Redesigning a minibinder for the chaperone Skp

An aspartate sits among the leucines and aromatic rings of a long, mostly helical site on Skp, an outer membrane chaperone from Thermodesulfobacteriota. This site was the target of an 84-residue minibinder. All structures and binding changes described here were computed by a model, and none was measured.

Target sequence: MVIANSKAGKAAKSAFEAEFKQKQQIIESKNAQLEALKNEFIQNGPVMNETTRKQKAEQIDRLDKDLQRSRADFRDELQRKDYELLEKILKDLDGILQSIGTSEGYTIIIEKTEGGVIFSIPSIDLTQKVIQAYDAKN

Starting binder: MLEAVPDHDPSDELAKIREEIIDILDNVYDDLKEALEELDDSDDSDSDEEREKLEKFLEALSDLMEEVREIIALFDGMMRFLDN

The binder laid two helices along Skp, with its Arg18 paired to that aspartate, target Asp82. Each step made one or more replacements in the baseline, meaning the best design so far.

Step 1. L74I moved the branch point of a second-helix leucine that rested on target Phe16, Glu17 and Phe20. The replacement was predicted to be neutral and was not kept. Isoleucine traded target Phe16 for Lys13 as the binder shifted, suggesting that either shape could cover this patch.

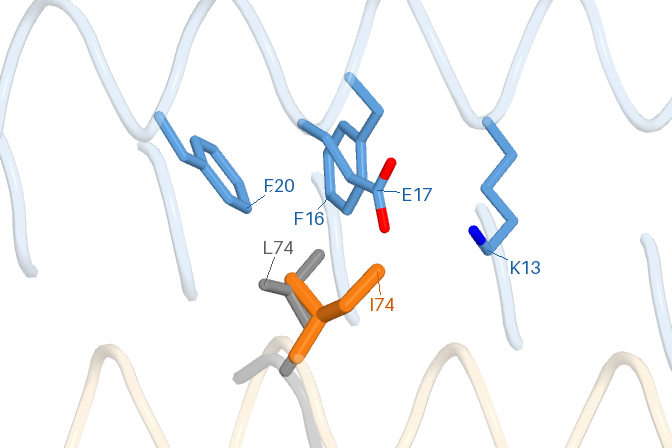
L74I, with the old side chain gray, the new one orange, and target Lys13, Phe16, Glu17 and Phe20 blue. Dashes in these pictures mark polar contacts in a single prediction; some don't hold up in repeat predictions, and the text doesn't count them.

Step 2. V68T swapped a methyl for a hydroxyl where the second helix met target Ile89. This was predicted to be beneficial, and it became the baseline. Threonine, similar in shape to valine, still touched Ile89. The binder shifted, but the contacts did not explain the gain.

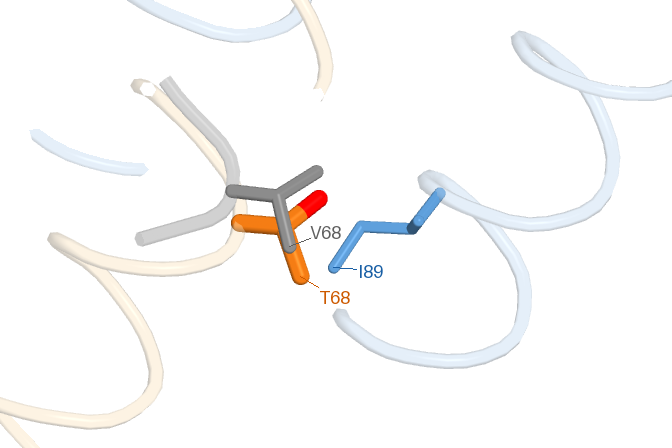
V68T beside target Ile89.

Step 3. D83E/N84K altered the binder's C-terminus, where Asp83 formed a salt bridge with target Arg75 and Asn84 grazed target Arg71. The pair was predicted to be tolerated, leaving the baseline unchanged. Glu83 only brushed Arg71, and Lys84 found no lasting partner, so the lost bridge may have been worth little.

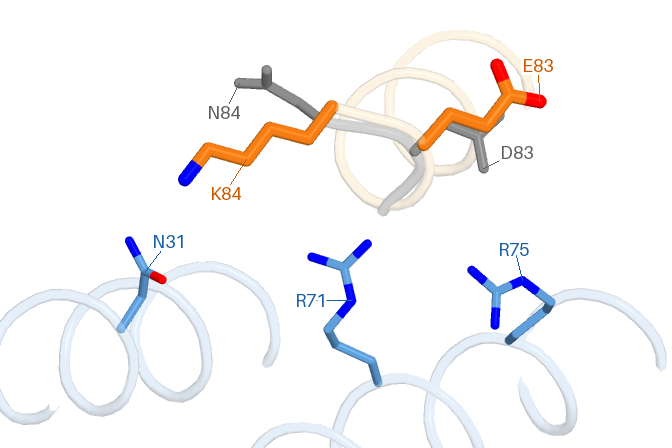
D83E/N84K near target Asn31, Arg71 and Arg75.

Step 4. F57V/L64F shrank one second-helix residue, lying on target Ser99 and Ile100, and enlarged another, lying on target Asp92 and Leu93. The predicted effect was neutral, and neither was kept. Val57 retained only Ile100, while Phe64 added target Ile89 and Ile96. Packing gained in one place may have offset packing lost in the other.

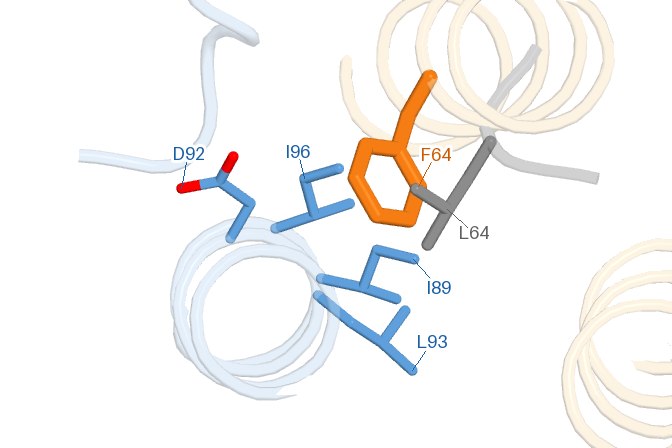
L64F among target Ile89, Asp92, Leu93 and Ile96.

Step 5. R18K/E67N changed the first-helix arginine bridging to target Asp82 and a second-helix glutamate that touched target Gly9 and lay near Asp92. The combination was predicted to be advantageous and was carried forward. Lys18 preserved the bridge and reached target Leu86, while Asn67 hydrogen-bonded to the backbone of target Ile3. Removing a negative charge near Asp92 plausibly eased repulsion, although neither replacement was tested alone.

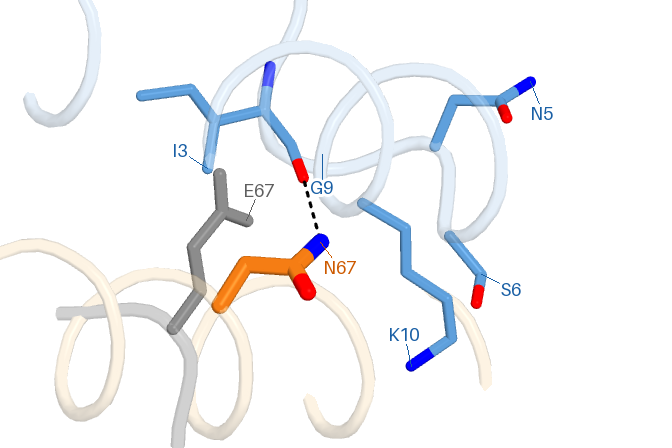
E67N near target Ile3, Asn5, Ser6, Gly9 and Lys10.

Step 6. L14N put an amide in place of a first-helix leucine nestled against target Asp82, Tyr83 and Leu86. It was predicted to be strongly deleterious and was discarded. Asn14 made a hydrogen bond to Asp82 but lost Tyr83 and Leu86, and the binder moved. The new bond probably could not repay the loss of nonpolar packing and the cost of drawing an amide out of water.

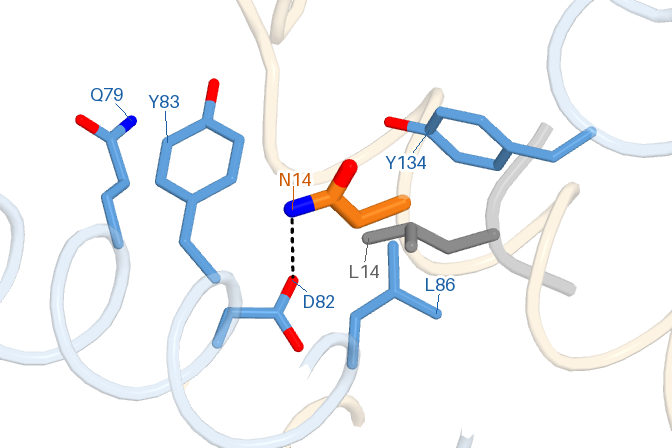
L14N with target Asp82, Tyr83, Leu86 and their neighbors.

Step 7. D7S/F81W changed a loop aspartate with no lasting target contact and a second-helix phenylalanine lying across target Gln24, Ile27 and Glu28. Together they were predicted to be tolerated, and the baseline stayed. Ser7 remained free and Trp81 covered the same residues, so this surface apparently had room for a larger ring.

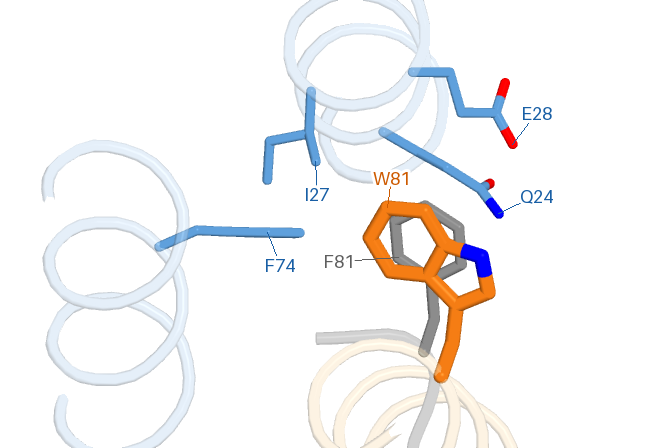
F81W against target Gln24, Ile27, Glu28 and Phe74.

Step 8. F57W/I71Q enlarged the ring on target Ser99 and Ile100 and replaced a second-helix isoleucine touching target Lys13, Phe16 and Leu85. The result was predicted to be neutral and was set aside. Trp57 hydrogen-bonded to Ser99 and reached target Ser103. Gln71 bonded to target Asp82 but gave up Lys13 and Phe16, so gains and losses may have cancelled.

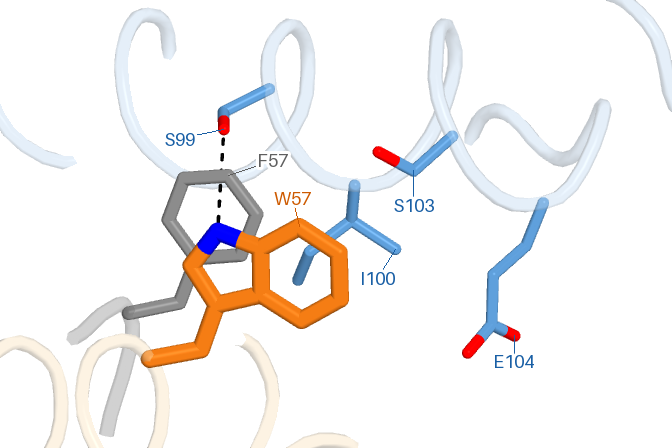
F57W beside target Ser99, Ile100, Ser103 and Glu104.

Step 9. I17T/A35R/F57W combined the same ring enlargement with changes in the first helix, where Ile17 touched target Val130 and Ala35 skimmed target Ile109 and Thr113. This set was predicted to be beneficial and became the baseline. With the binder repositioned, Thr17 met target Leu86, Arg35 formed a salt bridge with target Glu104, and Trp57 spread over target Met1, Ser99, Ile100 and Ser103, hydrogen-bonding to Ser99. The charge pair and broader ring may both have helped, but the credit could not be divided.

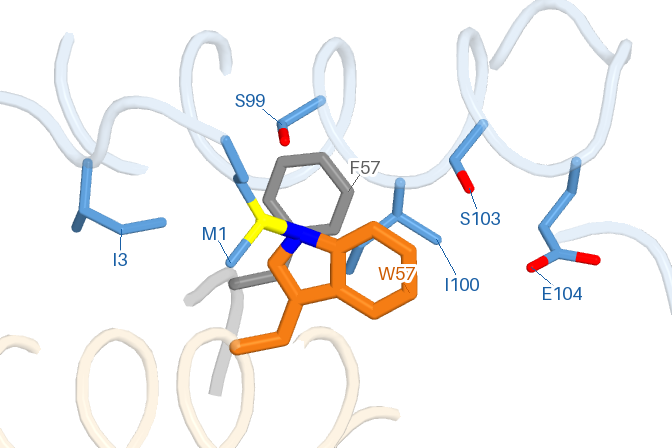
F57W with target Met1, Ile3, Ser99, Ile100, Ser103 and Glu104.

Step 10. E13R/N67L/T68I replaced an unengaged first-helix glutamate, the asparagine now grazing target Gly9 and Lys13, and the threonine on target Ile89. It was predicted to be damaging and was dropped. Arg13 scarcely reached the target, Leu67 lay on target Gly9, Lys10 and Lys13, and Ile68 kept Ile89. Binder Lys18 and Ile21 both lost Ile89, suggesting that added bulk on one helix disturbed the seating of the other.

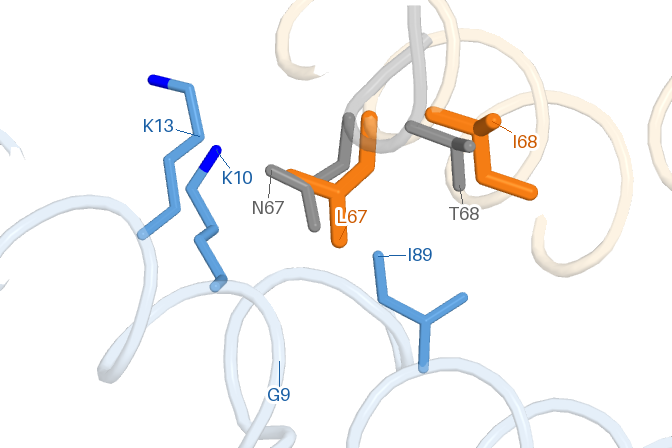
N67L/T68I near target Gly9, Lys10, Lys13 and Ile89.

Step 11. K18R/N67E restored two starting residues, replacing the lysine on target Asp82 and Ile89 and the asparagine near target Gly9 and Lys13. The reversal was predicted to be severely damaging and was rejected. Arg18 held the salt bridge but lost Ile89, as did binder Ile71, and Glu67 made only glancing contacts. This agreed with step 5, again without showing which position mattered more.

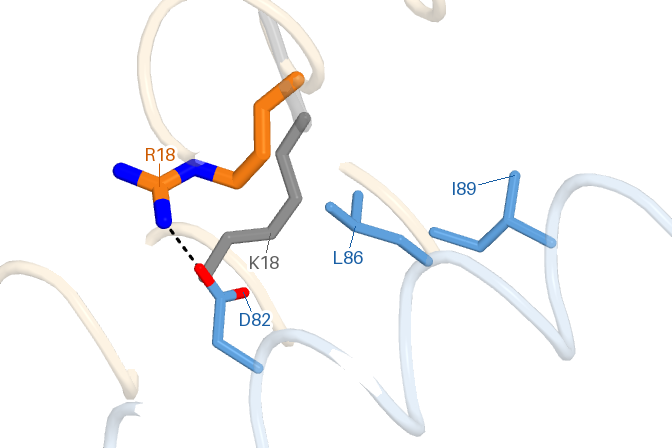
K18R beside target Asp82, Leu86 and Ile89.

Step 12. E20M/L25Y/L82Y changed a free first-helix glutamate, a leucine on target Leu93, and a leucine near the binder's end that lay against target Arg71, Phe74 and Arg75. The prediction was strongly deleterious, so the baseline held. Met20 found target Leu126, Tyr25 stayed on Leu93, and Tyr82 added target Phe20 and Leu78. However, binder Trp57 lost its hydrogen bond and Ala60 left target Ile96, so accommodating the larger rings may have spoiled the fit elsewhere.

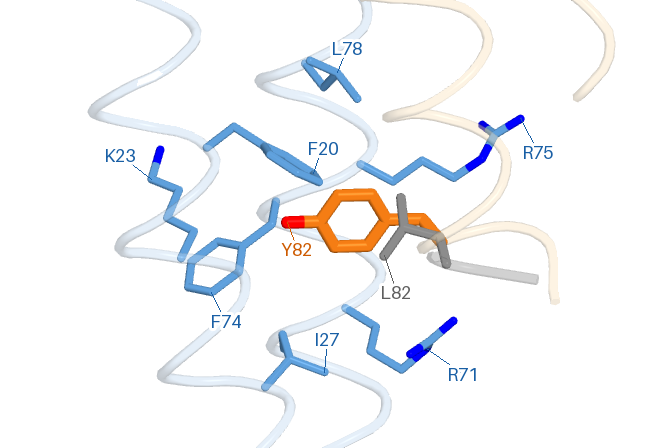
L82Y among target Phe20, Arg71, Phe74, Arg75 and Leu78.

Step 13. S47D added a negative charge early in the second helix, at a serine with no regular target partner. It was predicted to be neutral and was not adopted. Asp47 also stayed clear of Skp, which probably explained the indifference.

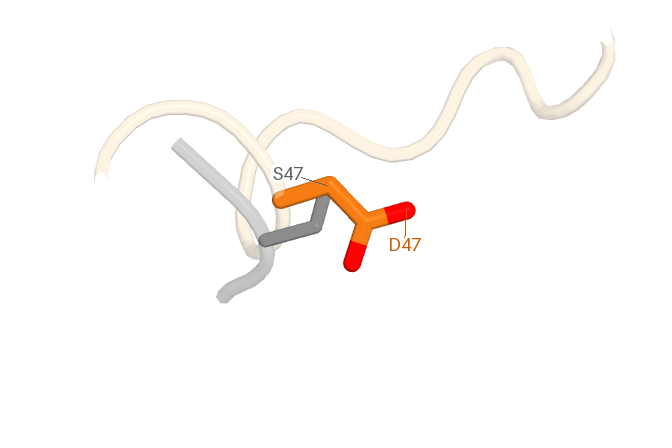
S47D, with no target residue close enough to be drawn.

Step 14. K56E reversed the charge of a second-helix lysine resting on target Met1. This was predicted to be tolerated, with no change of baseline. Glu56 kept only a faint touch, and binder Arg35 lost its bridge to target Glu104. New contacts from binder Leu32, Glu50 and Leu54 to target Tyr106 may have compensated.

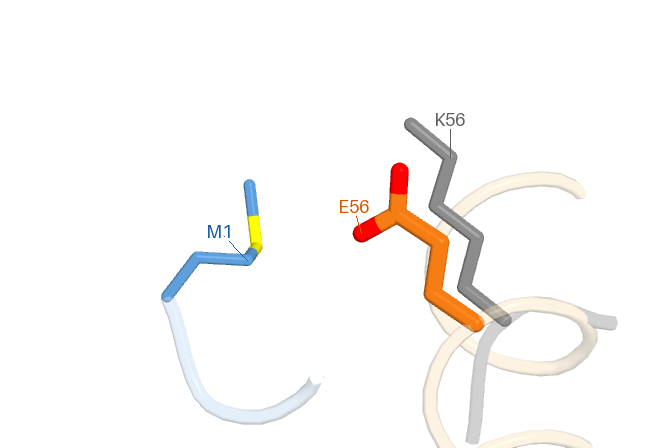
K56E next to target Met1.

Step 15. K18E/E70Q/L82A altered the lysine paired with target Asp82, a second-helix glutamate on target Lys13, and the leucine against target Arg71, Phe74 and Arg75. The trio was predicted to be highly deleterious and was discarded. Glu18 now faced Asp82 with the same charge, Gln70 stayed on Lys13, and Ala82 lost both its packing and its backbone hydrogen bond with Arg71. Repulsion and a poorly filled patch were both plausible causes.

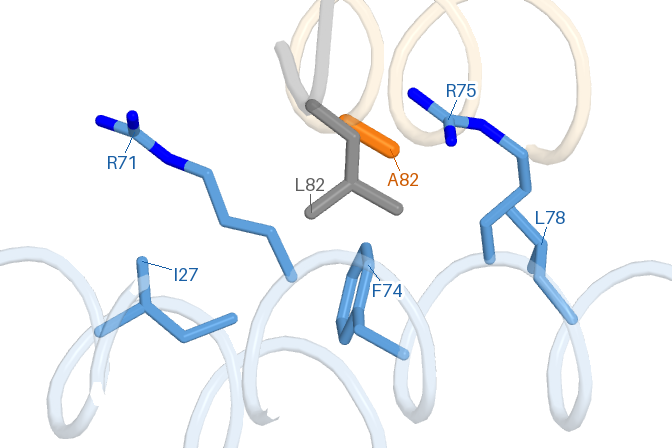
L82A with target Ile27, Arg71, Phe74, Arg75 and Leu78.

Step 16. M79W put a rigid ring system in place of a flexible second-helix methionine on target Arg75 and Leu78. The replacement was predicted to be damaging and was not kept. Trp79 retained those partners, added target Gln79 and hydrogen-bonded to target Asp82. Yet binder Lys18 and Ile71 slipped off target Ile89, and binder Lys53 lost its bond to target Ser103, so the local gains seemed to cost more elsewhere.

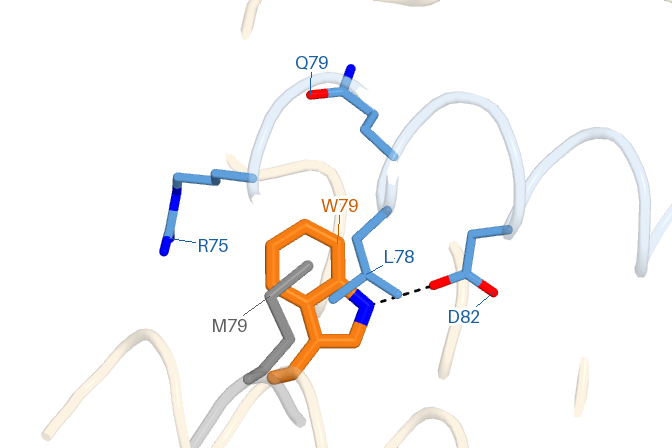
M79W beside target Arg75, Leu78, Gln79 and Asp82.

Step 17. F81M/L82F moved the aromatic ring one position along, changing the residues on target Gln24, Ile27 and Glu28 and on target Arg71, Phe74 and Arg75. Predicted to be severely damaging, the pair was rejected. Met81 left its patch for target Phe20, while Phe82 also reached Phe20 and lost the backbone bond to Arg71. The end of the helix apparently fitted better with the ring first and leucine second.

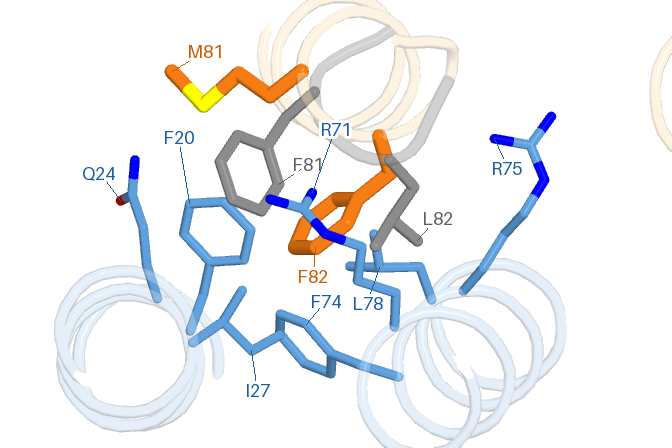
F81M/L82F among target Phe20, Gln24, Ile27, Arg71 and Phe74.

Step 18. K18R/E70D/F81W made conservative changes to the lysine on target Asp82 and Ile89, the glutamate on target Lys13, and the ring on target Gln24, Ile27 and Glu28. The set was predicted to be deleterious, and the baseline remained. Asp70 gained a salt bridge to Lys13 and Trp81 added target Phe74, while Arg18 kept its bridge but again lost Ile89. Since Trp81 had been tolerated in step 7, arginine was a reasonable suspect, though Asp70 could not be excluded.

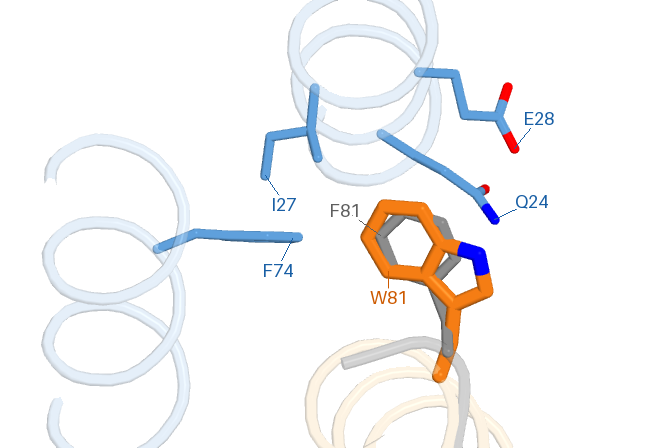
F81W with target Gln24, Ile27, Glu28 and Phe74.

Step 19. W57M/F81S removed aromatic rings at distant points on the second helix, one over target Met1, Ser99, Ile100 and Ser103, the other over target Gln24, Ile27 and Glu28. This was predicted to be strongly deleterious and was dropped. Met57 touched only Ser99 and Ile100, without the hydrogen bond, and Ser81 offered just a hydrogen bond to Gln24. Reduced packing at either or both sites was the likely reason.

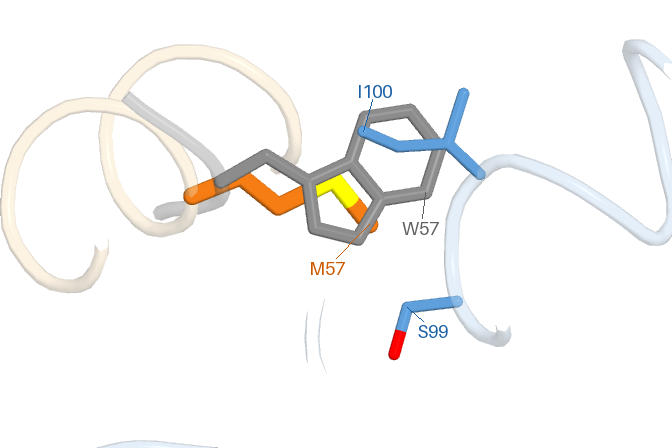
W57M near target Ser99 and Ile100, with the old binder laid onto the new pose.

The best design was the baseline set in step 9, carrying I17T/R18K/A35R/F57W/E67N/V68T. It was predicted to bind far better than the starting design, and its interface was modelled with confidence.

Final binder: MLEAVPDHDPSDELAKTKEEIIDILDNVYDDLKERLEELDDSDDSDSDEEREKLEKWLEALSDLMENTREIIALFDGMMRFLDN

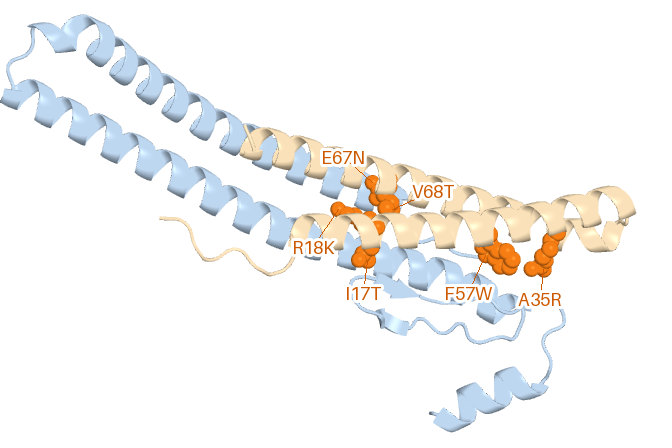
The final complex, with the target pale blue, the binder pale orange, and side chains that differ from the start as orange spheres.

The predictions favored a long, mostly nonpolar binder face. Binder Ile21, Leu25, Leu61, Leu64 and Ile71 covered the target stretch from Leu85 to Ile96, while binder Leu74, Phe75, Met78 and Met79 gathered around target Phe20 and Leu78. Single replacements supported hydrophobic leucine over asparagine at binder position 14, threonine over valine at 68, and flexible methionine over tryptophan at 79.

Evidence from combined replacements was less certain. It favored lysine at binder position 18, opposite target Asp82, together with uncharged asparagine at 67. It also favored binder Thr17, Arg35 and Trp57 as a group, facing target Leu86, Glu104 and Ser99 respectively, and an aromatic ring at binder position 81 followed by leucine at 82.

Designs fared worse in the predictions when they included an acid at binder position 18 or 67, lost the ring at 81, or made 82 either tiny or aromatic. Extra bulk also called for caution, because a side chain that gained contacts locally often came with losses farther along the site, especially around target Ile89.